# Editing an antibody Fv against a phage protein from Cyanophyceae

Target phage protein: MKQATIEALELAYLQLRRLCEDLYSASEIALDNDDFDDAVFLQSQADKLFEEAINLEYIISEQEAQ

Starting Fv: VH: QVQLVQSGAEVKKPGSSVKVSCKASGGIFRRNVFSWVRQAPGQGLEWMGGIIVMLDIPNYAQKFQGRVTITADESTSTAYMELSSLRSEDTAVYYCARVDPSESGEYEIWGQGTMVTVSS VL: DIQMTQSPSTLSASVGDRVTITCRASRDISFFFAWYQQKPGKAPKLLIYLASILQSGVPSRFSGSGSGTEFTLTISSLQPDDFATYYCQQELVSPPGTFGGGTKVEIK

This is the structural model for those sequences.
């Protein structure tokens, strides 16, 4: 994989981490307001983004090991 | 607000096993990535393994592969590390640490440590 | 496992000195890298994560730099509270997150 592509993935990883935090924070706010269905929905979406961040970290690590 | 409380000190005989618990209070347990780190007296930090709670995927340092088992129980918000076939060289303080990649203010926190002494 | 080679192992310095500690990974680990401070009898304390991001509550005299295989912790003006042992760590779930051997910063 070319270095420019790896750098793009690194930037995407950082942005994805930020989005995870934002959705988890929104879920906590919804929970504090007793909006339980919204809190569960936001957490579910944040969990998907978190899993993708972990997968991206693995991809970056594997490429840098080569 | 998030705290990690580890189980108490243990004295063990060679050849036995020890299971250390790490209870998380506060936060969202399934987001956690736990690490287990030990430190022998006067020595440096040694990473033993960890677990991604959301995926239920443990990972182990090669040195401990086959002797260590790391698990997480979401229902009790507790992570566990079990080390088998204990030797005197396993005498150390055992720490759990938690990483939450979505929290910038409390990104990583550590338990208080659990002293495990292996002696005949 | 990724090996983390930390240098120096011991460093003597005076209050006010600029201190630099270096860590090298056995292969490229991008920015998945952290610095810790540990004082005797206490758990390690995270200083810097993702190679350069300062943990909340850590003084701004601490900074981290590097990516790939070479990483540096800098203390711009050493304070009495900074005499401690410092560890680097590669923080990945695969491969395992190994620590460097440590750098003890002692009073000169």
């Amino acid at each position: 994989m070319k270095q420019a592509t790896i750098e793009a993935l690194e930037l995407a990883y950082l942005q994805l981490r930020r989005l995870c935090e934002d959705l988890y924070s929104a879920s906590e706010i919804a929970l504090d307001n007793d909006d339980f269905d919204d809190a569960v929905f936001l957490q579910s979406q944040a969990d998907k983004l978190f899993e993708e961040a972990i997968n991206l970290e693995y991809i970056i690590s594997e490429q840098e090991a080569q | 607000q998030v705290q990690l409380v580890q189980s108490g000190a243990e004295v063990k005989k060679p050849g036995s096993s020890v299971k250390v618990s790490c209870k998380a209070s506060g936060g969202i347990f399934r987001r956690n990535v736990f690490s287990w780190v030990r430190q022998a007296p006067g020595q440096g930090l040694e990473w033993m393994g960890g677990i991604i709670v959301m995926l239920d995927i443990p990972n182990y340092a090669q040195k401990f592969q086959g002797r260590v088992t790391i698990t997480a129980d979401e229902s009790t918000s507790t992570a566990y590390m079990e080390l088998s076939s204990l030797r005197s060289e396993d005498t150390a303080v055992y720490y759990c640490a938690r990483v939450d990649p979505s929290e910038s203010g409390e990104y990583e926190i550590w338990g208080q440590g659990t002293m495990v002494t292996v002696s005949s | 496992d990724i090996q983390m080679t930390q240098s120096p192992s011991t460093l003597s310095a005076s209050v006010g000195d600029r201190v630099t500690i270096t860590c090298r990974a056995s292969r490229d680990i991008s920015f998945f890298f952290a610095w810790y401070q540990q004082k005797p009898g206490k758990a390690p304390k995270l200083l810097i994560y993702l190679a350069s991001i300062l943990q909340s509550g850590v003084p701004s005299r601490f900074s981290g730099s590097g990516s790939g295989t070479e990483f540096t912790l800098t203390i711009s003006s050493l304070q009495p509270d900074d005499f401690a042992t410092y560890y680097c760590q590669q923080e990945l779930v695969s491969p395992p997150g190994t620590f460097g051997g440590g750098t003890k910063v002692e009073i000169k």

The site is helical and largely acidic, with a basic R17 and hydrophobic surface from Y13, L14, Y24, F50, I54, Y58 and I60. Binder residues are prefixed VH or VL and numbered sequentially along each chain; unprefixed residues belong to the target. All structures and binding effects here are computed, not measured. Each round edits the parent sequence, meaning the best design so far.

## 1. VH R30H + VL I29K

The starting Fv has no reliable pose, so these CDR-H1 and CDR-L1 residues have no assignable contacts. Predicted affinity decreases. The variant cannot be placed reliably either, leaving no structural explanation.

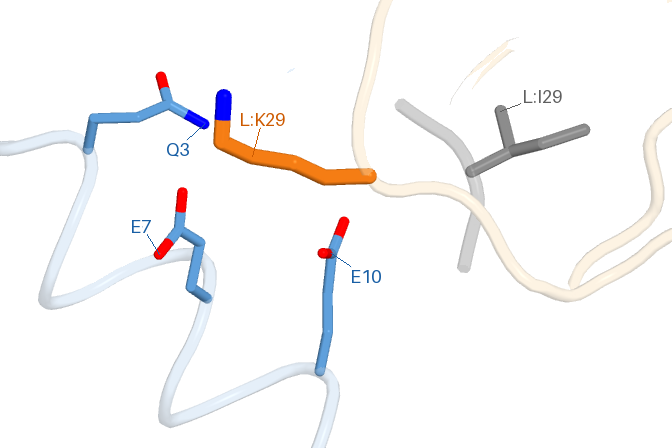
VL I29K near Q3, E7 and E10, with the old side chain overlaid in gray, the new one in orange and target residues in blue. These views use one predicted model apiece and draw its polar contacts as dashes; the discussion ignores those that don't recur across predictions.

## 2. VL R27S + VL F32V

These edits remove a charge and an aromatic ring from CDR-L1, neither with a known partner. The result is a poorer predicted binder. Its placement remains uncertain, as does the cause.

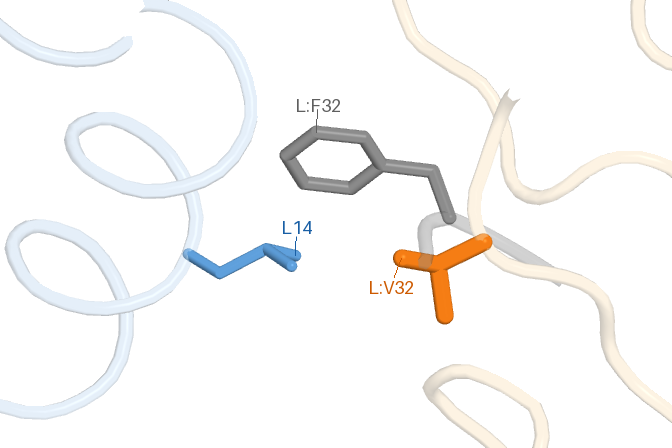
VL F32V near L14, with the old binder overlaid.

## 3. VL P95K

Lysine replaces a CDR-L3 proline whose contacts are undefined. The modelled interface improves greatly, and this variant becomes the parent sequence. A well-defined pose emerges, with VL K95 lying against Y58 and forming a salt bridge to E62. Lysine probably suits this spot by offering a hydrocarbon stem to the ring and a positive tip to the carboxylate.

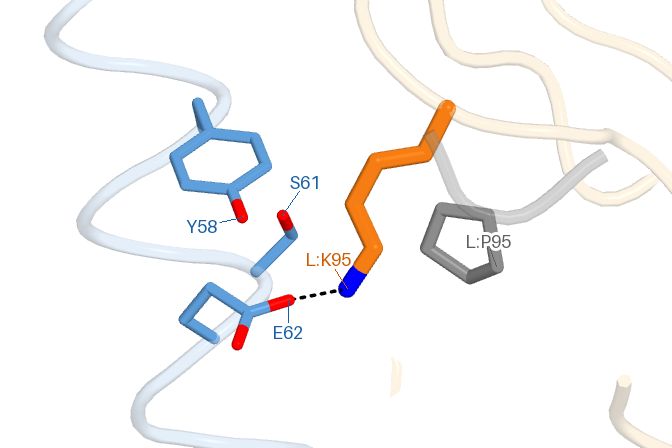
VL P95K with Y58, S61 and E62.

## 4. VH P101K + VL L50R

VH P101 in CDR-H3 rests on F50, and VL L50 in CDR-L2 on R17. The pair of edits is computed to be strongly unfavorable, and the pose becomes unreliable. Placing a charge against F50, or one arginine beside another, could be responsible.

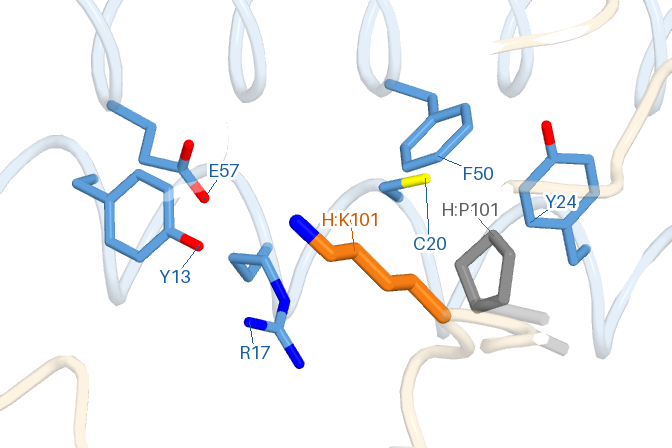
VH P101K with target residues including R17, Y24 and F50.

## 5. VL Y49D

This framework tyrosine only grazes R17. With aspartate, predicted affinity decreases sharply. The new residue also just brushes R17, forming no salt bridge. Elsewhere, VL S94 loses its hydrogen bonds to E57 and VL V93 shifts its packing from I54 to E57, although VH R31 gains a salt bridge to D47. The tyrosine may support the binding loops indirectly.

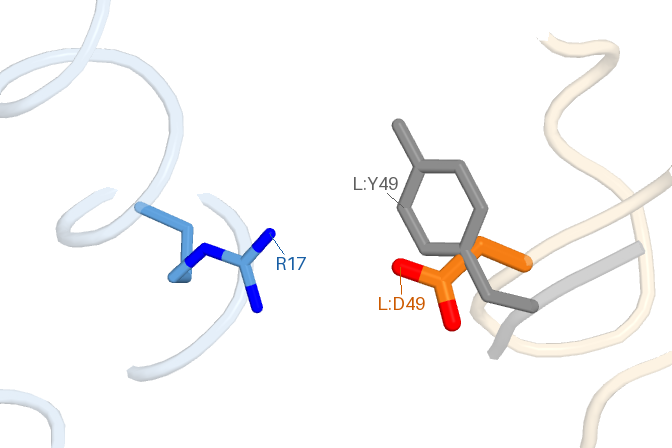
VL Y49D beside R17.

## 6. VL F31K + VL V93L

VL F31 in CDR-L1 covers E10, Y13 and L14; VL V93 in CDR-L3 touches I54 and makes a backbone hydrogen bond to E57. The modelled interface deteriorates. VL L93 keeps both contacts and adds packing against E57, but VL K31 finds no stable partner and VH I52 leaves I54. Loss of the aromatic ring is the likelier cause.

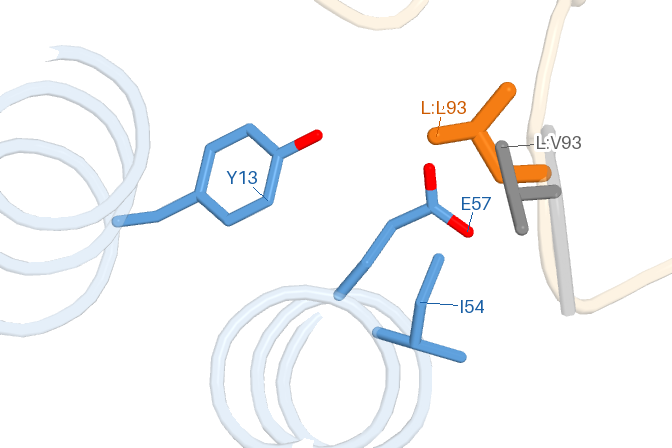
VL V93L with Y13, I54 and E57.

## 7. VL F31W + VL Y49I

The ring covering E10, Y13 and L14 is enlarged, and the framework tyrosine near R17 becomes isoleucine. This is a much poorer predicted binder, without a dependable pose. Tryptophan may be too bulky, or the tyrosine may again be missed.

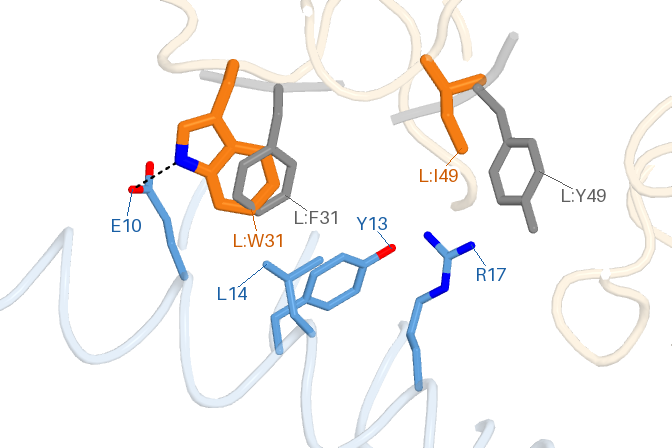
VL F31W + VL Y49I with E10, Y13, L14 and R17.

## 8. VH P101G + VL S30E

VH P101 contacts F50, while VL S30 in CDR-L1 hydrogen-bonds to E10 and touches E64. The combination is computed to be unfavorable. VH G101 makes only glancing contacts, and VL E30 lies against E10 and I60, bringing two negative charges together. Repulsion and lost packing plausibly outweigh new CDR-L3 hydrogen bonds to Y58 and S61.

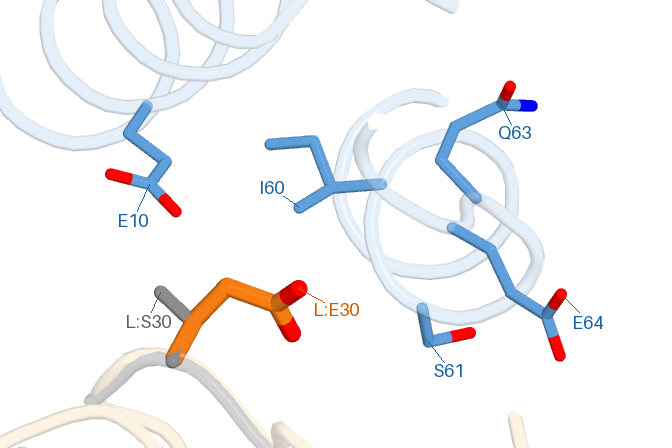
VL S30E with target residues including E10, I60 and E64.

## 9. VL L92N

This CDR-L3 leucine sits against E57 and S61. Predicted affinity is essentially unchanged, and the parent sequence is retained. Asparagine still touches E57 and now hydrogen-bonds to S61, suggesting that a polar contact can substitute for nonpolar packing here.

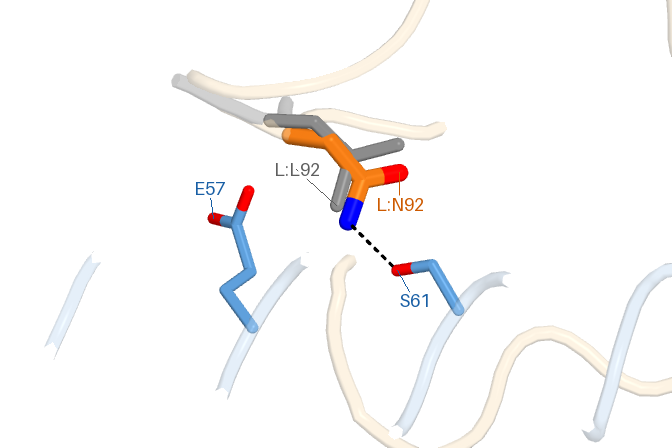
VL L92N with E57 and S61.

## 10. VH I52F + VH M54K

In CDR-H2, VH I52 meets I54, and VH M54 lies along D47 and F50. Predicted affinity decreases. VH K54 forms a salt bridge to E51 and VH R31 gains one to D47, but VH F52 has no lasting contact and VH L55 loses E51. The added charge pairs apparently do not repay the lost packing.

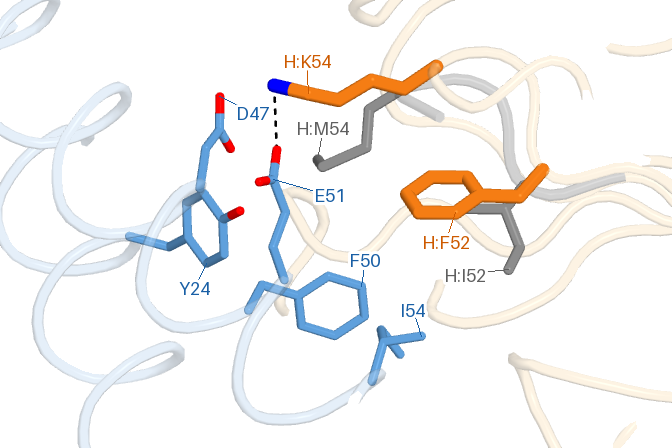
VH I52F + VH M54K with Y24, D47, F50, E51 and I54.

## 11. VL L50Y

Tyrosine replaces the CDR-L2 leucine resting on R17. The edit is computed to be unfavorable. VL Y50 nevertheless touches Y13, L14 and R17 and hydrogen-bonds to Y13 and R17, so the contacts do not explain the result.

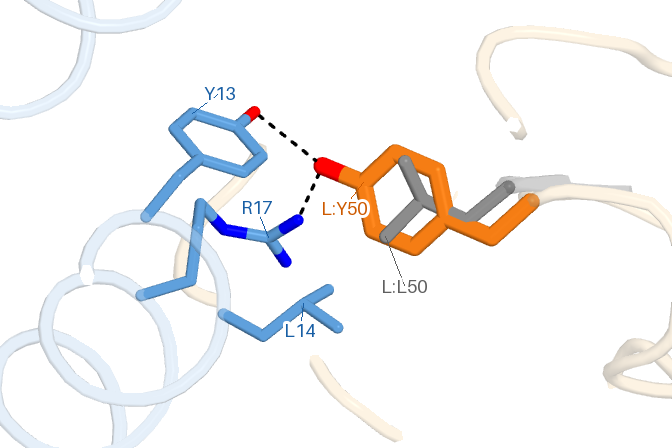
VL L50Y with Y13, L14 and R17.

## 12. VH R31M + VH Y107A

VH R31 in CDR-H1 lies against Y24 and forms a salt bridge to E28; VH Y107 in CDR-H3 packs and hydrogen-bonds with R17. The modelled interface deteriorates. Methionine only skims Y24 and F50, and alanine makes no stable contact. Either lost polar anchor could account for the decline.

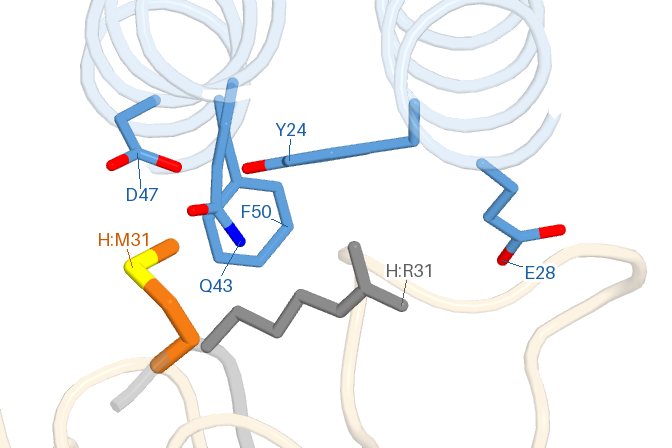
VH R31M with target residues including Y24, E28 and F50.

## 13. VH R31S + VL F32I

Serine replaces the arginine that engages Y24 and E28, and isoleucine replaces a CDR-L1 ring set among Y13, E57 and I60. Predicted affinity decreases steeply, and no reliable pose remains. Serine probably cannot reach E28, and isoleucine may fill the ring's space poorly, but their effects cannot be separated.

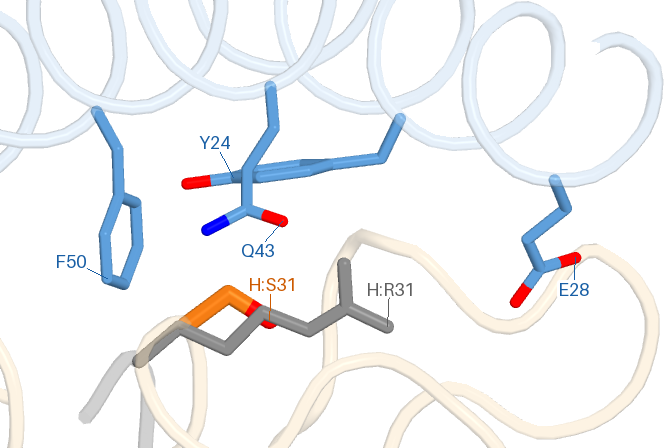
VH R31S with Y24, E28, Q43 and F50.

## 14. VH P101V + VL V93L

VH P101 contacts F50; VL V93 contacts I54 and, through a backbone hydrogen bond, E57. The variant is a better predicted binder and becomes the parent sequence. The new residues preserve these contacts, and VL K95 gains a hydrogen bond to S61. A closer aliphatic fit against F50 and I54 is plausible, though neither edit is tested alone and VL V93L also appears in the unfavorable round 6.

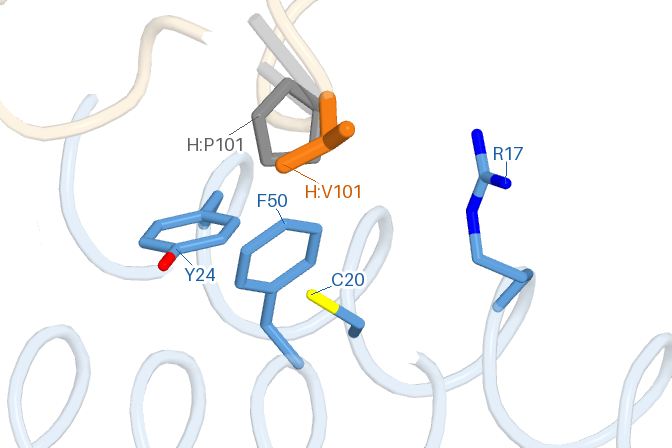
VH P101V with R17, C20, Y24 and F50.

## 15. VH I52T + VL K95R

VH I52 now touches both F50 and I54, while VL K95 engages Y58, S61 and E62. Together the edits are computed to be unfavorable. Threonine has no persistent contact; arginine keeps all three neighbors but loses the salt bridge to E62. Both losses may contribute, even though VL K95R conserves charge.

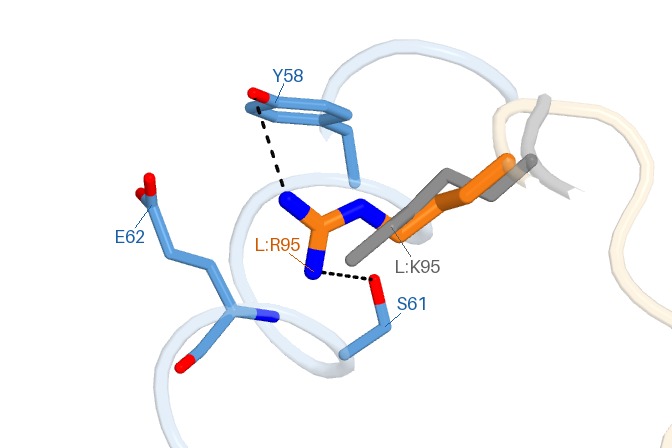
VL K95R with Y58, S61 and E62.

## 16. VH N32L + VH S104P

Neither VH N32 in CDR-H1 nor VH S104 in CDR-H3 contacts the target consistently. Predicted affinity increases, and both edits enter the parent sequence. VH P104 now rests against E21, while VH L32 still lacks a stable target partner. Proline may stiffen its loop, although an indirect benefit from leucine is also possible.

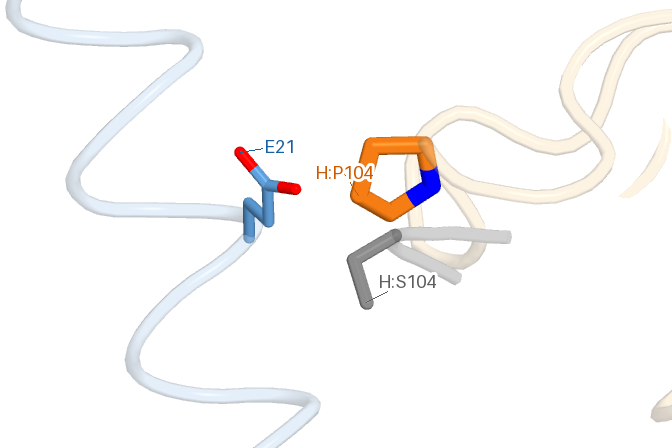
VH S104P beside E21.

## 17. VL I29H

This CDR-L1 isoleucine makes only marginal contact with E64. With histidine, the modelled interface deteriorates. VL H29 packs against E64, and gains elsewhere include a salt bridge from VH E106 to R17. However, VH I52 loses F50, VH V101 loses R17 and VH P104 loses E21, suggesting a shift in pose at the expense of VH packing.

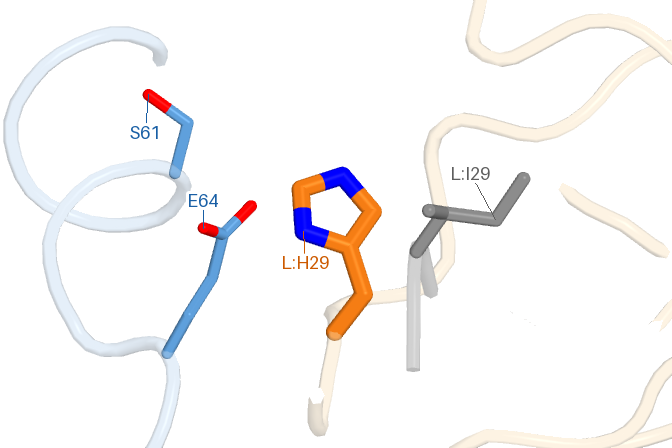
VL I29H with S61 and E64.

## Final design and target preferences

The best design comes from round 16 and carries VH N32L + VH P101V + VH S104P + VL V93L + VL P95K. It is a far better predicted binder than the start, with a confidently modelled interface.

Final Fv: VH: QVQLVQSGAEVKKPGSSVKVSCKASGGIFRRLVFSWVRQAPGQGLEWMGGIIVMLDIPNYAQKFQGRVTITADESTSTAYMELSSLRSEDTAVYYCARVDVSEPGEYEIWGQGTMVTVSS VL: DIQMTQSPSTLSASVGDRVTITCRASRDISFFFAWYQQKPGKAPKLLIYLASILQSGVPSRFSGSGSGTEFTLTISSLQPDDFATYYCQQELLSKPGTFGGGTKVEIK

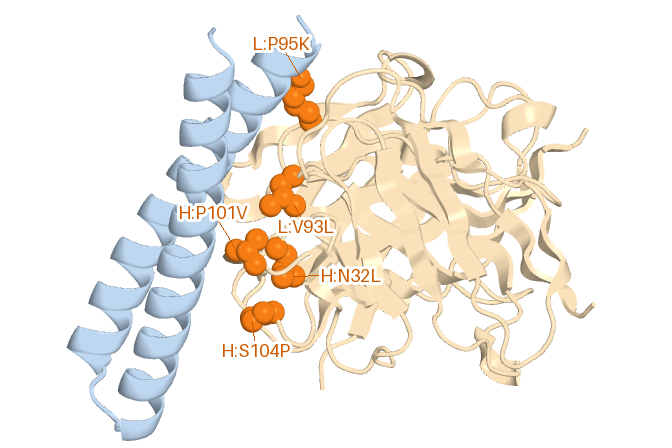
The final complex, with the target in pale blue, the binder in pale orange and side chains that differ from the start as orange spheres.

The predictions favor hydrophobic packing flanked by specific polar anchors. The clearest preference is for lysine at VL 95, against Y58, S61 and E62. Evidence from paired edits supports aliphatic side chains at VH 52, VH 54, VH 101 and VL 93 over F50 and I54, and phenylalanines at VL 31 and VL 32 around Y13. It also supports VH R31 facing E28, VH Y107 on R17 and VH P104 against E21. Serines at VL 30 and VL 94 supply hydrogen bonds to glutamates, while VL 92 accepts leucine or asparagine.

The predictions disfavor designs that put charges on the hydrophobic patches, place an acid beside E10, or replace VL I29, VL Y49 or VL L50 in the ways tried. They do not reward extra salt bridges that come at the cost of established packing.